Shaping a minibinder against anthranilate 1,2-dioxygenase

The target, a chain of anthranilate 1,2-dioxygenase from Alcaligenaceae: MHPAHADVVHFLTRYADALDDGRVDDWVDFFDDDGIYQVTTRENEAAHYPVGIVYCEGRGMLLDRIKALKIANIYESHVYCHINGQPTILQDVDGVLTVRSNFVVYRTMYDGRAELFATGKYRDVIRRDGAGLRFQERRAVVDSRRIDTLLVFPI

The starting design, a helical minibinder of 74 residues: RIYTKEEVEKILDKFYELLPEEQREEFREIRDDLFERLERKGKPDVYLEIAYLIISNFFSINEEQFEEFVEKLQ

Structure prediction before any mutation:
Amino acid sequence: MHPAHADVVHFLTRYADALDDGRVDDWVDFFDDDGIYQVTTRENEAAHYPVGIVYCEGRGMLLDRIKALKIANIYESHVYCHINGQPTILQDVDGVLTVRSNFVVYRTMYDGRAELFATGKYRDVIRRDGAGLRFQERRAVVDSRRIDTLLVFPI
Amino acid sequence: RIYTKEEVEKILDKFYELLPEEQREEFREIRDDLFERLERKGKPDVYLEIAYLIISNFFSINEEQFEEFVEKLQ
């Protein structure tokens, strides 16, 4: 077991909790200033396409995305429930961790119906230092593409 | 200033023309879905914000850069 494993589990749990609690303004602070957030599909990744369903590069784009989502307000109220698999630390180069985990997200709609929203794998690059953990990159590789997963709040 | 659906469609068409052929169908699908959602919600004053959400999925562009492009089309 890698010595940072418990810290990674805690960090990923805090991330999921923030989103599941609707604290979307906390989301940006999980990333480095130049951090990358991407949602892509299994097919796009296999084809080596650089652009996914969602692509944010840097704090400015992360903030702009949340601002635009709030202003548009086109989504009905819902609650996410993230269920994450155990993370695997694949590499550690001077505190920069390459991490993989499975995810399942259920979405409960305003009327109380819960349904499978997304499944897939996170491909993460996490920087570890004395201040804690932050994403250099979070790439969510979704198993299947649906319209509802295209332009939603972060996963 | 509030942009109309038609004005925003013209803006999106310019970005569509810049896309590689293999991404164009995905772009159209996302646009149609989000515009349909917007219309169901009755929010005709936020088409430009929706356009930014669409464009930011395909181009590494922040809000300031997008606004500059839109101004040049006027």

The site on the target includes a helical stretch from Asp64 to Ala72, the loop after it containing Ile74, a loop and strand from Tyr49 to Tyr55, and a patch around Leu150 and Leu151. The starting design meets it mainly with its second and third helices. Every structure and outcome described here is computed, and none is measured.

Each mutant carries replacements in the binder, chosen by a script, and is compared with the best design so far, called the current lead.

1. What happens with Lys43 to Arg, Phe58 to Trp and Phe59 to Tyr? Prediction: the set is neutral in silico, and the starting design remains the current lead. Binder Arg43 keeps the lysine's hydrogen bond to the backbone of target Ala72 and adds one to that of Ile71. The new aromatic rings, like the old ones, only graze the target, near Val51 and Met61. These conservative swaps seem to leave the interface much as it was.

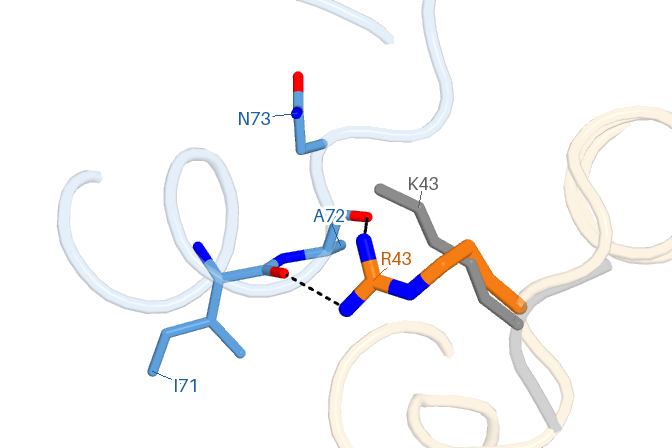
Binder Lys43 to Arg beside target Ile71, Ala72 and Asn73, with the old side chain in gray, the new one in orange and the target's residues in blue. The close-ups each come from a single predicted structure, whose polar contacts are dashed; the text counts only contacts that most of the models share.

2. How do Glu26 to Ala, Arg37 to Ile and Ser56 to Ala fare? Prediction: the mutant underperforms in silico and cannot be placed reliably on the target. Binder Arg37 had rested against target Ile74 and Tyr75 and formed a salt bridge with Asp148, whereas the other two residues were peripheral. Isoleucine cannot make that bridge, which makes it a suspect, though the three replacements are not tested separately.

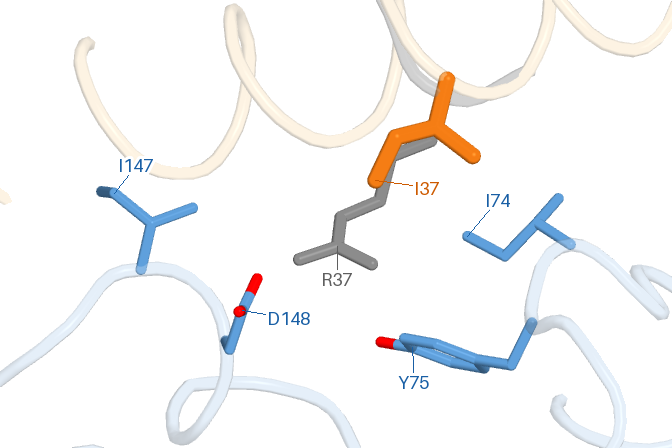
Binder Arg37 to Ile, laid onto the earlier design's pose, with target Ile74, Tyr75, Ile147 and Asp148.

3. What does Glu63 to Leu do alone? Prediction: it is tolerated, with no real change in standing, and is not kept. Binder Glu63 had a salt bridge with target Lys67 but also sat near the negatively charged Asp64. Leucine touches both residues and retains the backbone hydrogen bond to Asp64. Removing the charge plausibly gives up an attraction and a repulsion that roughly cancel.

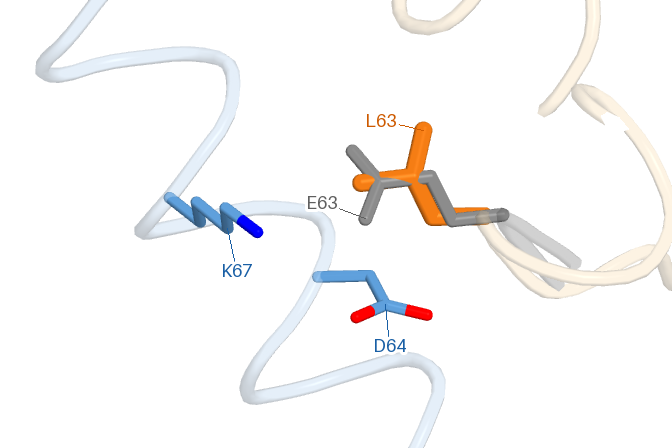
Binder Glu63 to Leu next to target Asp64 and Lys67.

4. What about Asn57 to Trp? Prediction: this replacement is deleterious, leaving the model unsure where the binder sits. Binder Asn57, on the third helix, had hydrogen bonds to the backbone of target Ile53 and to Arg65. A bulky indole is probably unable to fit this close to the target's strand while making the same polar contacts.

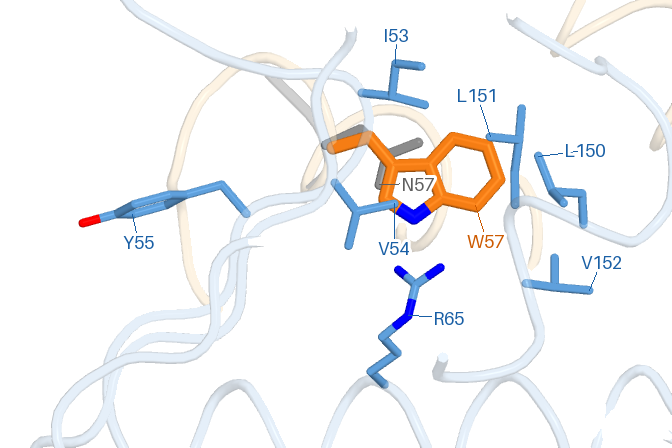
Binder Asn57 to Trp among target Ile53, Val54, Tyr55, Arg65 and Leu150.

5. How does the binder respond to Val46 to Ala, Asn57 to Ser and Glu63 to Leu? Prediction: the mutant outperforms in silico and becomes the current lead. Binder Ser57 preserves the hydrogen bond to the backbone of target Ile53, though not the one to Arg65. Binder Ala46 lies against target Ile71 where valine met Ala72, and binder Lys41 gains a hydrogen bond to the backbone of target Asn73. Since Leu63 made no difference alone, the smaller side chains at 46 and 57 may help the binder settle, but neither can be credited individually.

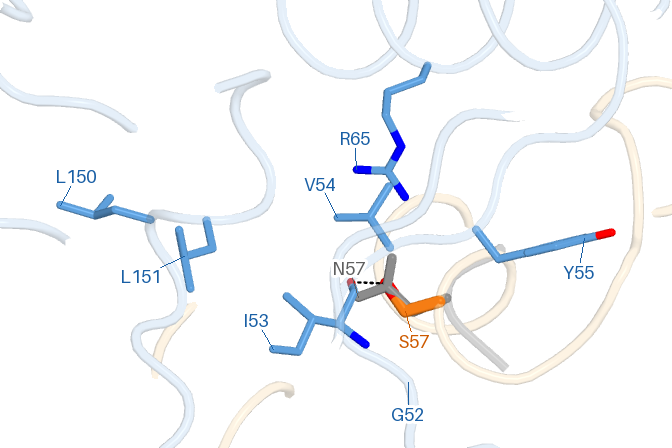
Binder Asn57 to Ser, shown with target Gly52, Ile53, Val54, Tyr55 and Arg65.

6. What follows from Arg37 to His? Prediction: it is severely damaging, and no dependable binding arrangement emerges. In the current lead, binder Arg37 leans on target Leu150 and no longer makes its salt bridge, so a broken bridge cannot be the explanation. A short, rigid ring may be a poor substitute for a long, flexible chain here.

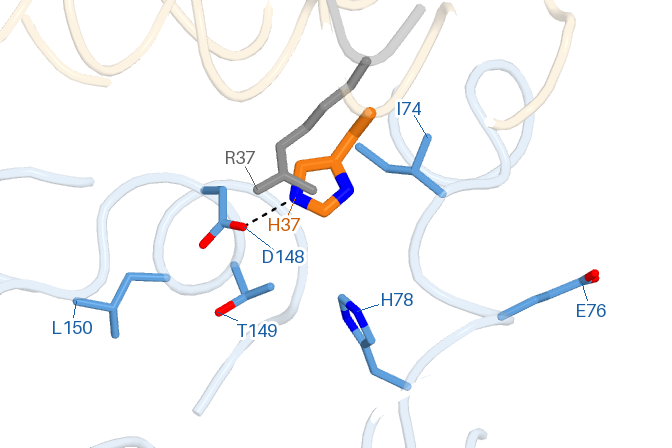
Binder Arg37 to His near target Ile74, Asp148, Thr149 and Leu150.

7. Where do Glu22 to Tyr, Glu49 to Ser and Ser56 to Tyr take the design? Prediction: the mutant underperforms badly in silico, and its position on the target becomes uncertain. Binder Glu22 only brushed target Tyr49, but binder Glu49 lay across target Ala68 and Ile71, and binder Ser56 had a hydrogen bond to target Arg65. Shortening residue 49 could uncover that surface, and enlarging residue 56 could crowd the arginine.

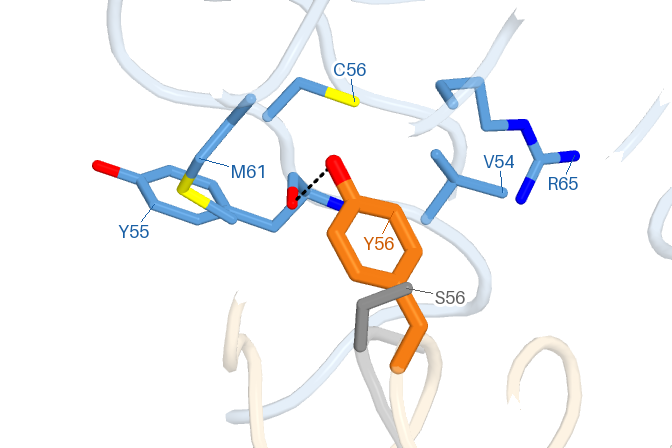
Binder Ser56 to Tyr facing target Tyr55, Met61 and Arg65.

8. What is the effect of Asp33 to Thr, Leu34 to Ile and Asn62 to His? Prediction: the combination is advantageous, and all three are carried forward. The binder shifts on the target. Binder Thr33 trades the aspartate's hydrogen bond with target Thr149 for contact with Ile147. Binder Ile34 nestles against target Ile147, Leu150 and Leu151, where leucine had made only glancing contacts, and binder His62 reaches target Gly60. Binder Glu26 also gains a salt bridge with target Arg145. Better coverage of the hydrophobic patch is a reasonable explanation for the set as a whole.

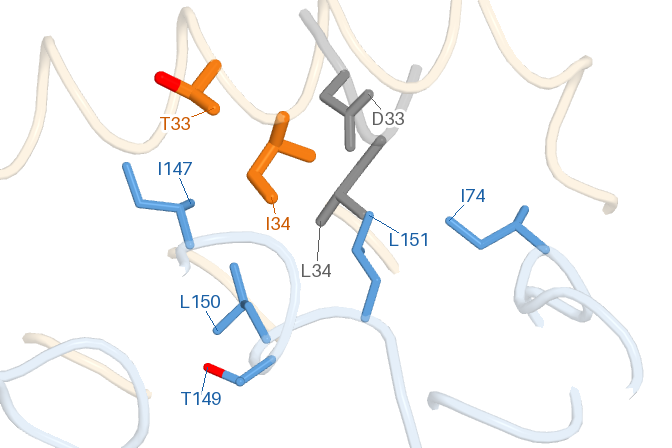
Binder Leu34 to Ile and Asp33 to Thr, with target Ile147, Thr149, Leu150 and Leu151.

9. How do Asp45 to Asn, Phe58 to Met and Phe59 to Leu compare? Prediction: they are strongly deleterious together, and the modelled complex is unreliable. Binder Asp45 had a backbone hydrogen bond with target Ala72 and another hydrogen bond to Asn73, while binder Phe58 covered target Val51. Binder Phe59 hardly reached the target. Disturbing the loop at 45 or removing the two rings could be responsible, perhaps partly through the binder's own fold.

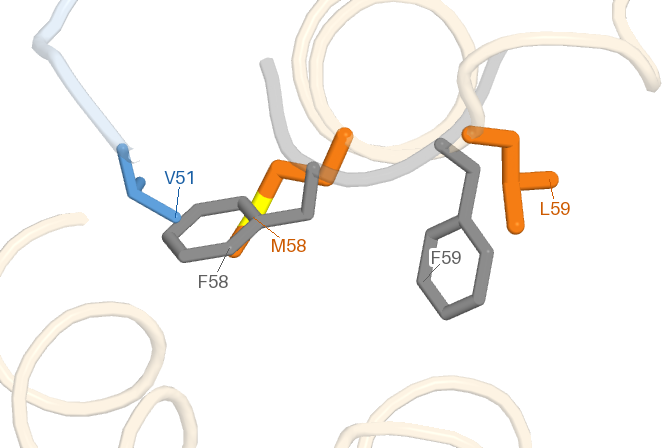
Binder Phe58 to Met and Phe59 to Leu, laid onto the earlier design's pose, with target Val51.

10. What comes of Gln23 to Tyr, Glu26 to Met and Glu49 to Tyr? Prediction: the trio is beneficial, giving a new current lead. Binder Tyr23 spreads over target Tyr49, Pro50 and Val51, where glutamine reached only the valine. Binder Met26 gives up the salt bridge to target Arg145 but extends along target Tyr49, Gly52 and Ile53. The binder's own Tyr49 takes over the glutamate's contacts with target Ala68 and Ile71. All three put more hydrophobic side chains against largely nonpolar surface, which likely outweighs the lost bridge.

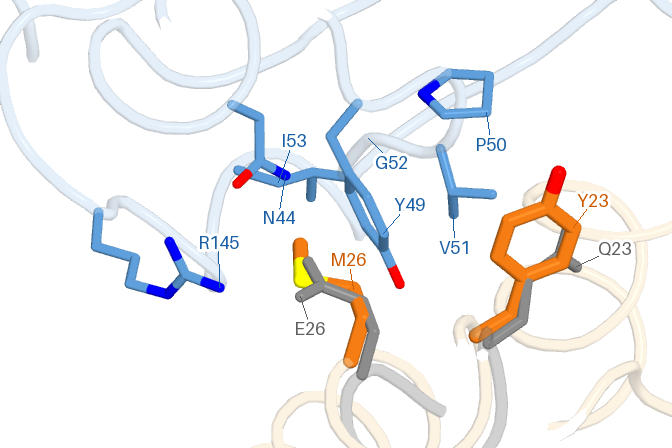
Binder Glu26 to Met and Gln23 to Tyr beside target Tyr49, Pro50, Val51, Gly52, Ile53 and Arg145.

11. What does the charge reversal Arg37 to Glu bring? Prediction: it outperforms the current lead in silico and is kept. Binder Glu37 touches target Leu151, as arginine did, but brings a negative charge near target Asp148. Binder Lys41 likewise ends up near the positive target Arg107. Neither pairing looks favorable, so the local contacts do not explain the gain. It may come indirectly, since binder Asp45 recovers its hydrogen bonds with target Ala72 and Asn73.

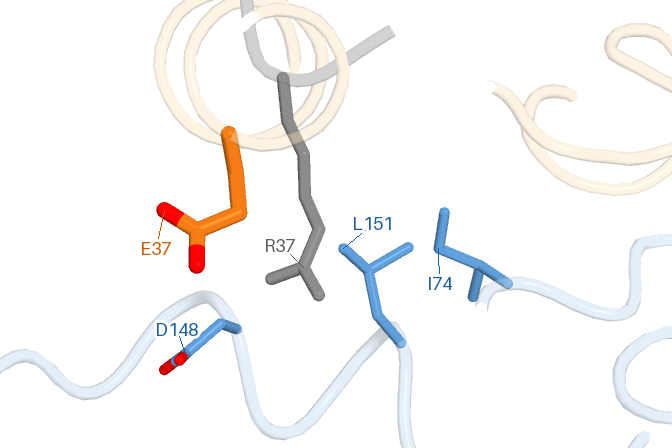
Binder Arg37 to Glu with target Ile74, Asp148 and Leu151.

12. What happens with Tyr23 to Ala, Asp45 to Thr and Tyr52 to Phe? Prediction: the mutant is heavily damaging in the models. Binder Ala23 scarcely reaches target Val51 and leaves target Tyr49 and Pro50 without the ring that covered them. Binder Thr45 loses the aspartate's hold on target Ala72 and Asn73. Binder Phe52 still meets target Asp64 and Ala68, so the visible losses lie at the other two positions.

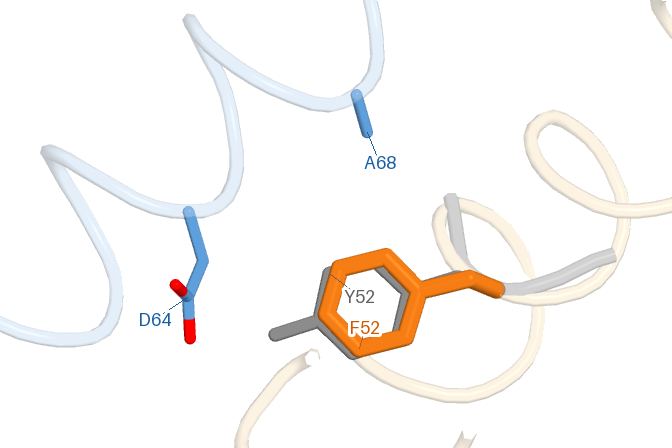
Binder Tyr52 to Phe against target Asp64 and Ala68.

13. How do Tyr23 to Lys, Ser57 to Asp and His62 to Thr perform? Prediction: they underperform by a wide margin in silico. Binder Lys23 touches target Pro50 and Val51 but not Tyr49, and binder residues 22 and 26 also let go of that tyrosine. Binder Asp57 moves its hydrogen bond from the backbone of target Ile53 to that of Tyr55, placing a charge against Ile53 and Val54. Binder Thr62 leaves target Gly60. The loosened grip on the target's loop and the cost of shielding a charge from water may both contribute.

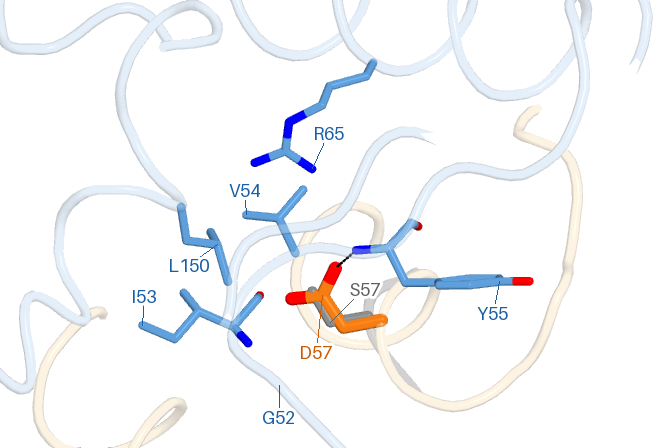
Binder Ser57 to Asp alongside target Ile53, Val54, Tyr55 and Arg65.

14. What about Arg31 to Lys, Thr33 to Asp and Tyr52 to Phe? Prediction: this set is sharply deleterious. Binder residue 31 makes no consistent contact in either form, and Phe52 keeps the tyrosine's partners. Binder Asp33, however, swaps contact with target Ile147 for proximity to the like-charged Asp148. The binder moves, losing contacts with target Tyr49 and Pro50. Repulsion is a plausible cause, although Phe52 has now appeared in two unfavorable mutants and cannot be cleared.

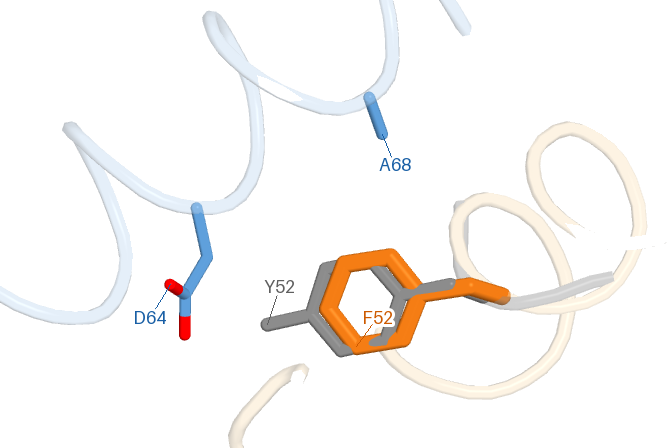
Binder Tyr52 to Phe, with target Asp64 and Ala68 nearby.

15. What is the result of Lys41 to Asp, Asp45 to Leu and Ile54 to Leu? Prediction: the mutant greatly underperforms in silico. None of the new residues stays in contact with the target. Binder Asp41 removes the like-charge pairing with target Arg107 but forms no salt bridge in its place. Binder Leu45 drops the hydrogen bonds to target Ala72 and Asn73, and binder Leu54 falls away from target Leu150. Binder Glu29 also loses its salt bridge to target Arg145, suggesting a broad loosening.

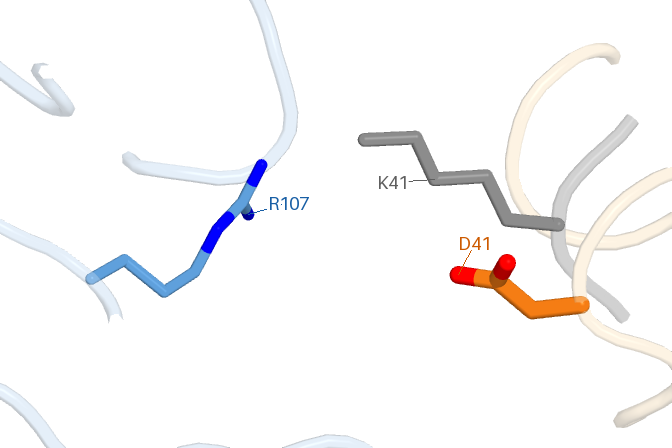
Binder Lys41 to Asp and target Arg107.

16. What does Glu29 to Leu change? Prediction: it is deleterious. Binder Leu29 still rests against target Ile147 but cannot form the glutamate's salt bridge with Arg145. Binder Met26 also slips off target Tyr49, and binder Glu37 off target Leu151. Because this is a single replacement, it is good evidence that the models prefer an acidic side chain here to a purely hydrophobic one.

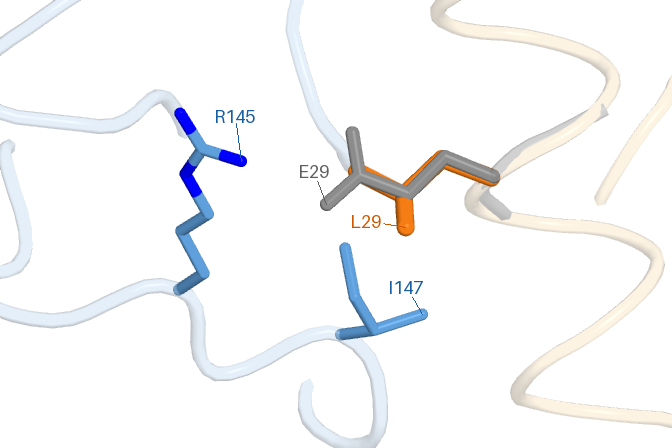
Binder Glu29 to Leu beside target Arg145 and Ile147.

17. How do Glu29 to Gln, Leu53 to Phe and Phe58 to Met turn out? Prediction: they are very damaging, and the binder finds no convincing placement. Binder Leu53 sat at the center of the interface among target Arg65, Ala68, Leu69 and Leu150, where a phenyl ring may not fit. Binder Gln29 lacks the charge that paired with target Arg145, and Met58 removes the ring from target Val51. Any of these could contribute.

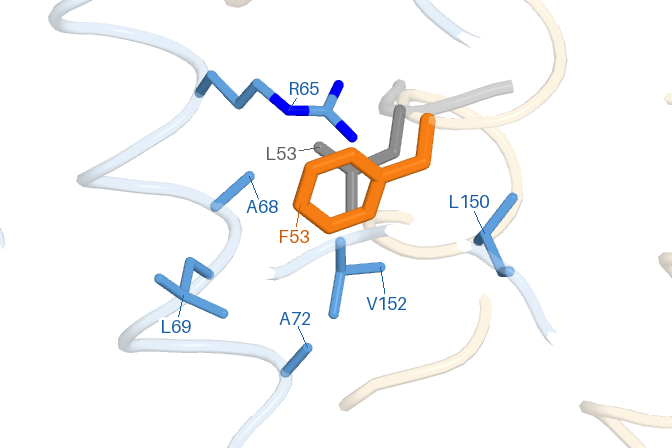
Binder Leu53 to Phe amid target Arg65, Ala68, Leu69 and Leu150.

18. What follows from Leu63 to Tyr? Prediction: this mutant underperforms in silico. Binder Tyr63 keeps the backbone hydrogen bond to target Asp64 but loses contact with Lys67. Farther away, binder Asp45 loses its backbone hydrogen bond with target Ala72. Glutamate and leucine were interchangeable here, so the large ring may be disturbing how the binder sits.

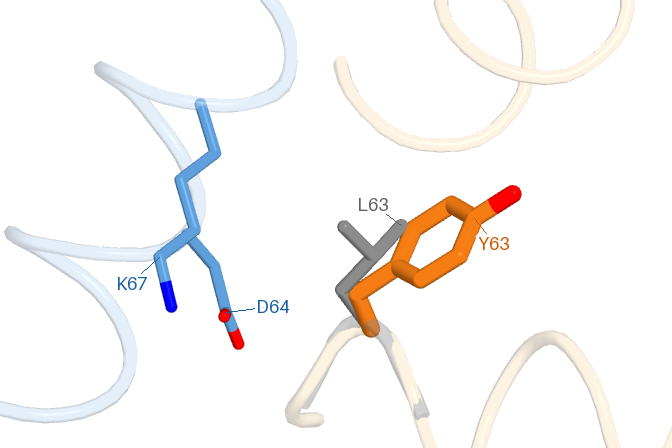
Binder Leu63 to Tyr with target Asp64 and Lys67.

19. How does the binder take Tyr23 to Ser, Ile34 to Met and Ala46 to Met? Prediction: the replacements are highly deleterious, with no trustworthy model of the complex. Binder Ser23 is too short to span target Tyr49, Pro50 and Val51 as tyrosine did. Methionine may also overfill the spaces that binder Ile34 occupied against target Ile147, Leu150 and Leu151, and binder Ala46 against target Ile71. Their separate effects are unknown.

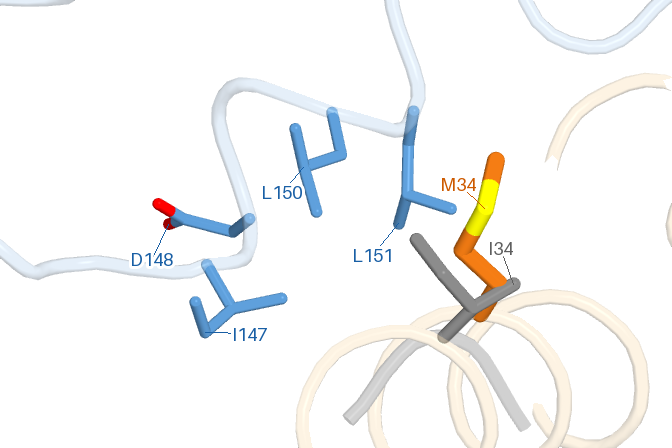
Binder Ile34 to Met near target Ile147, Asp148, Leu150 and Leu151.

The best design overall is mutant 11, which also carries the replacements from mutants 5, 8 and 10. It far outperforms the starting design in silico, and its interface is predicted with confidence.

Its sequence: RIYTKEEVEKILDKFYELLPEEYREMFREIRDTIFEELERKGKPDAYLYIAYLIISSFFSIHLEQFEEFVEKLQ

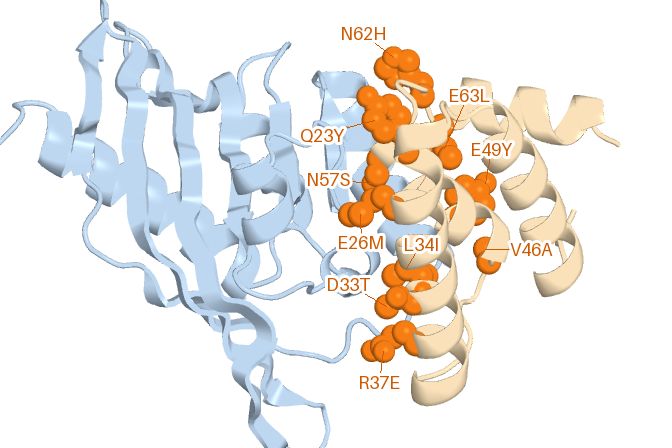
The whole final complex, with the target in pale blue, the binder in pale orange and the side chains that differ from the start as orange spheres.

So what does this target want from a binder? The predictions favor close-fitting, mostly hydrophobic side chains on three surfaces. Binder Tyr23, Met26 and Phe58 cover the target loop from Tyr49 to Gly52. Binder Ile30, Thr33, Ile34 and Ile54 cover target Ile147, Leu150 and Leu151. Binder Ala46, Tyr49, Ile50, Tyr52 and Leu53 line the target helix from Asp64 to Ala72, with Leu53 also reaching Leu150.

Among polar contacts, the models favor an acidic residue at binder position 29 for target Arg145, aspartate at 45 for target Ala72 and Asn73, and a small, uncharged hydrogen bonder at 57 for the backbone of target Ile53. At 37 they prefer glutamate to arginine, despite the nearby target Asp148.

The clearest things to avoid, each tested alone, are binder Trp57, His37, Leu29 and Tyr63. The predictions also disfavor mutants that remove binder Tyr23 or Asp45, put aspartate at 33 or 57, or enlarge residues 53 or 56, though those replacements came in groups and their individual effects remain inferences.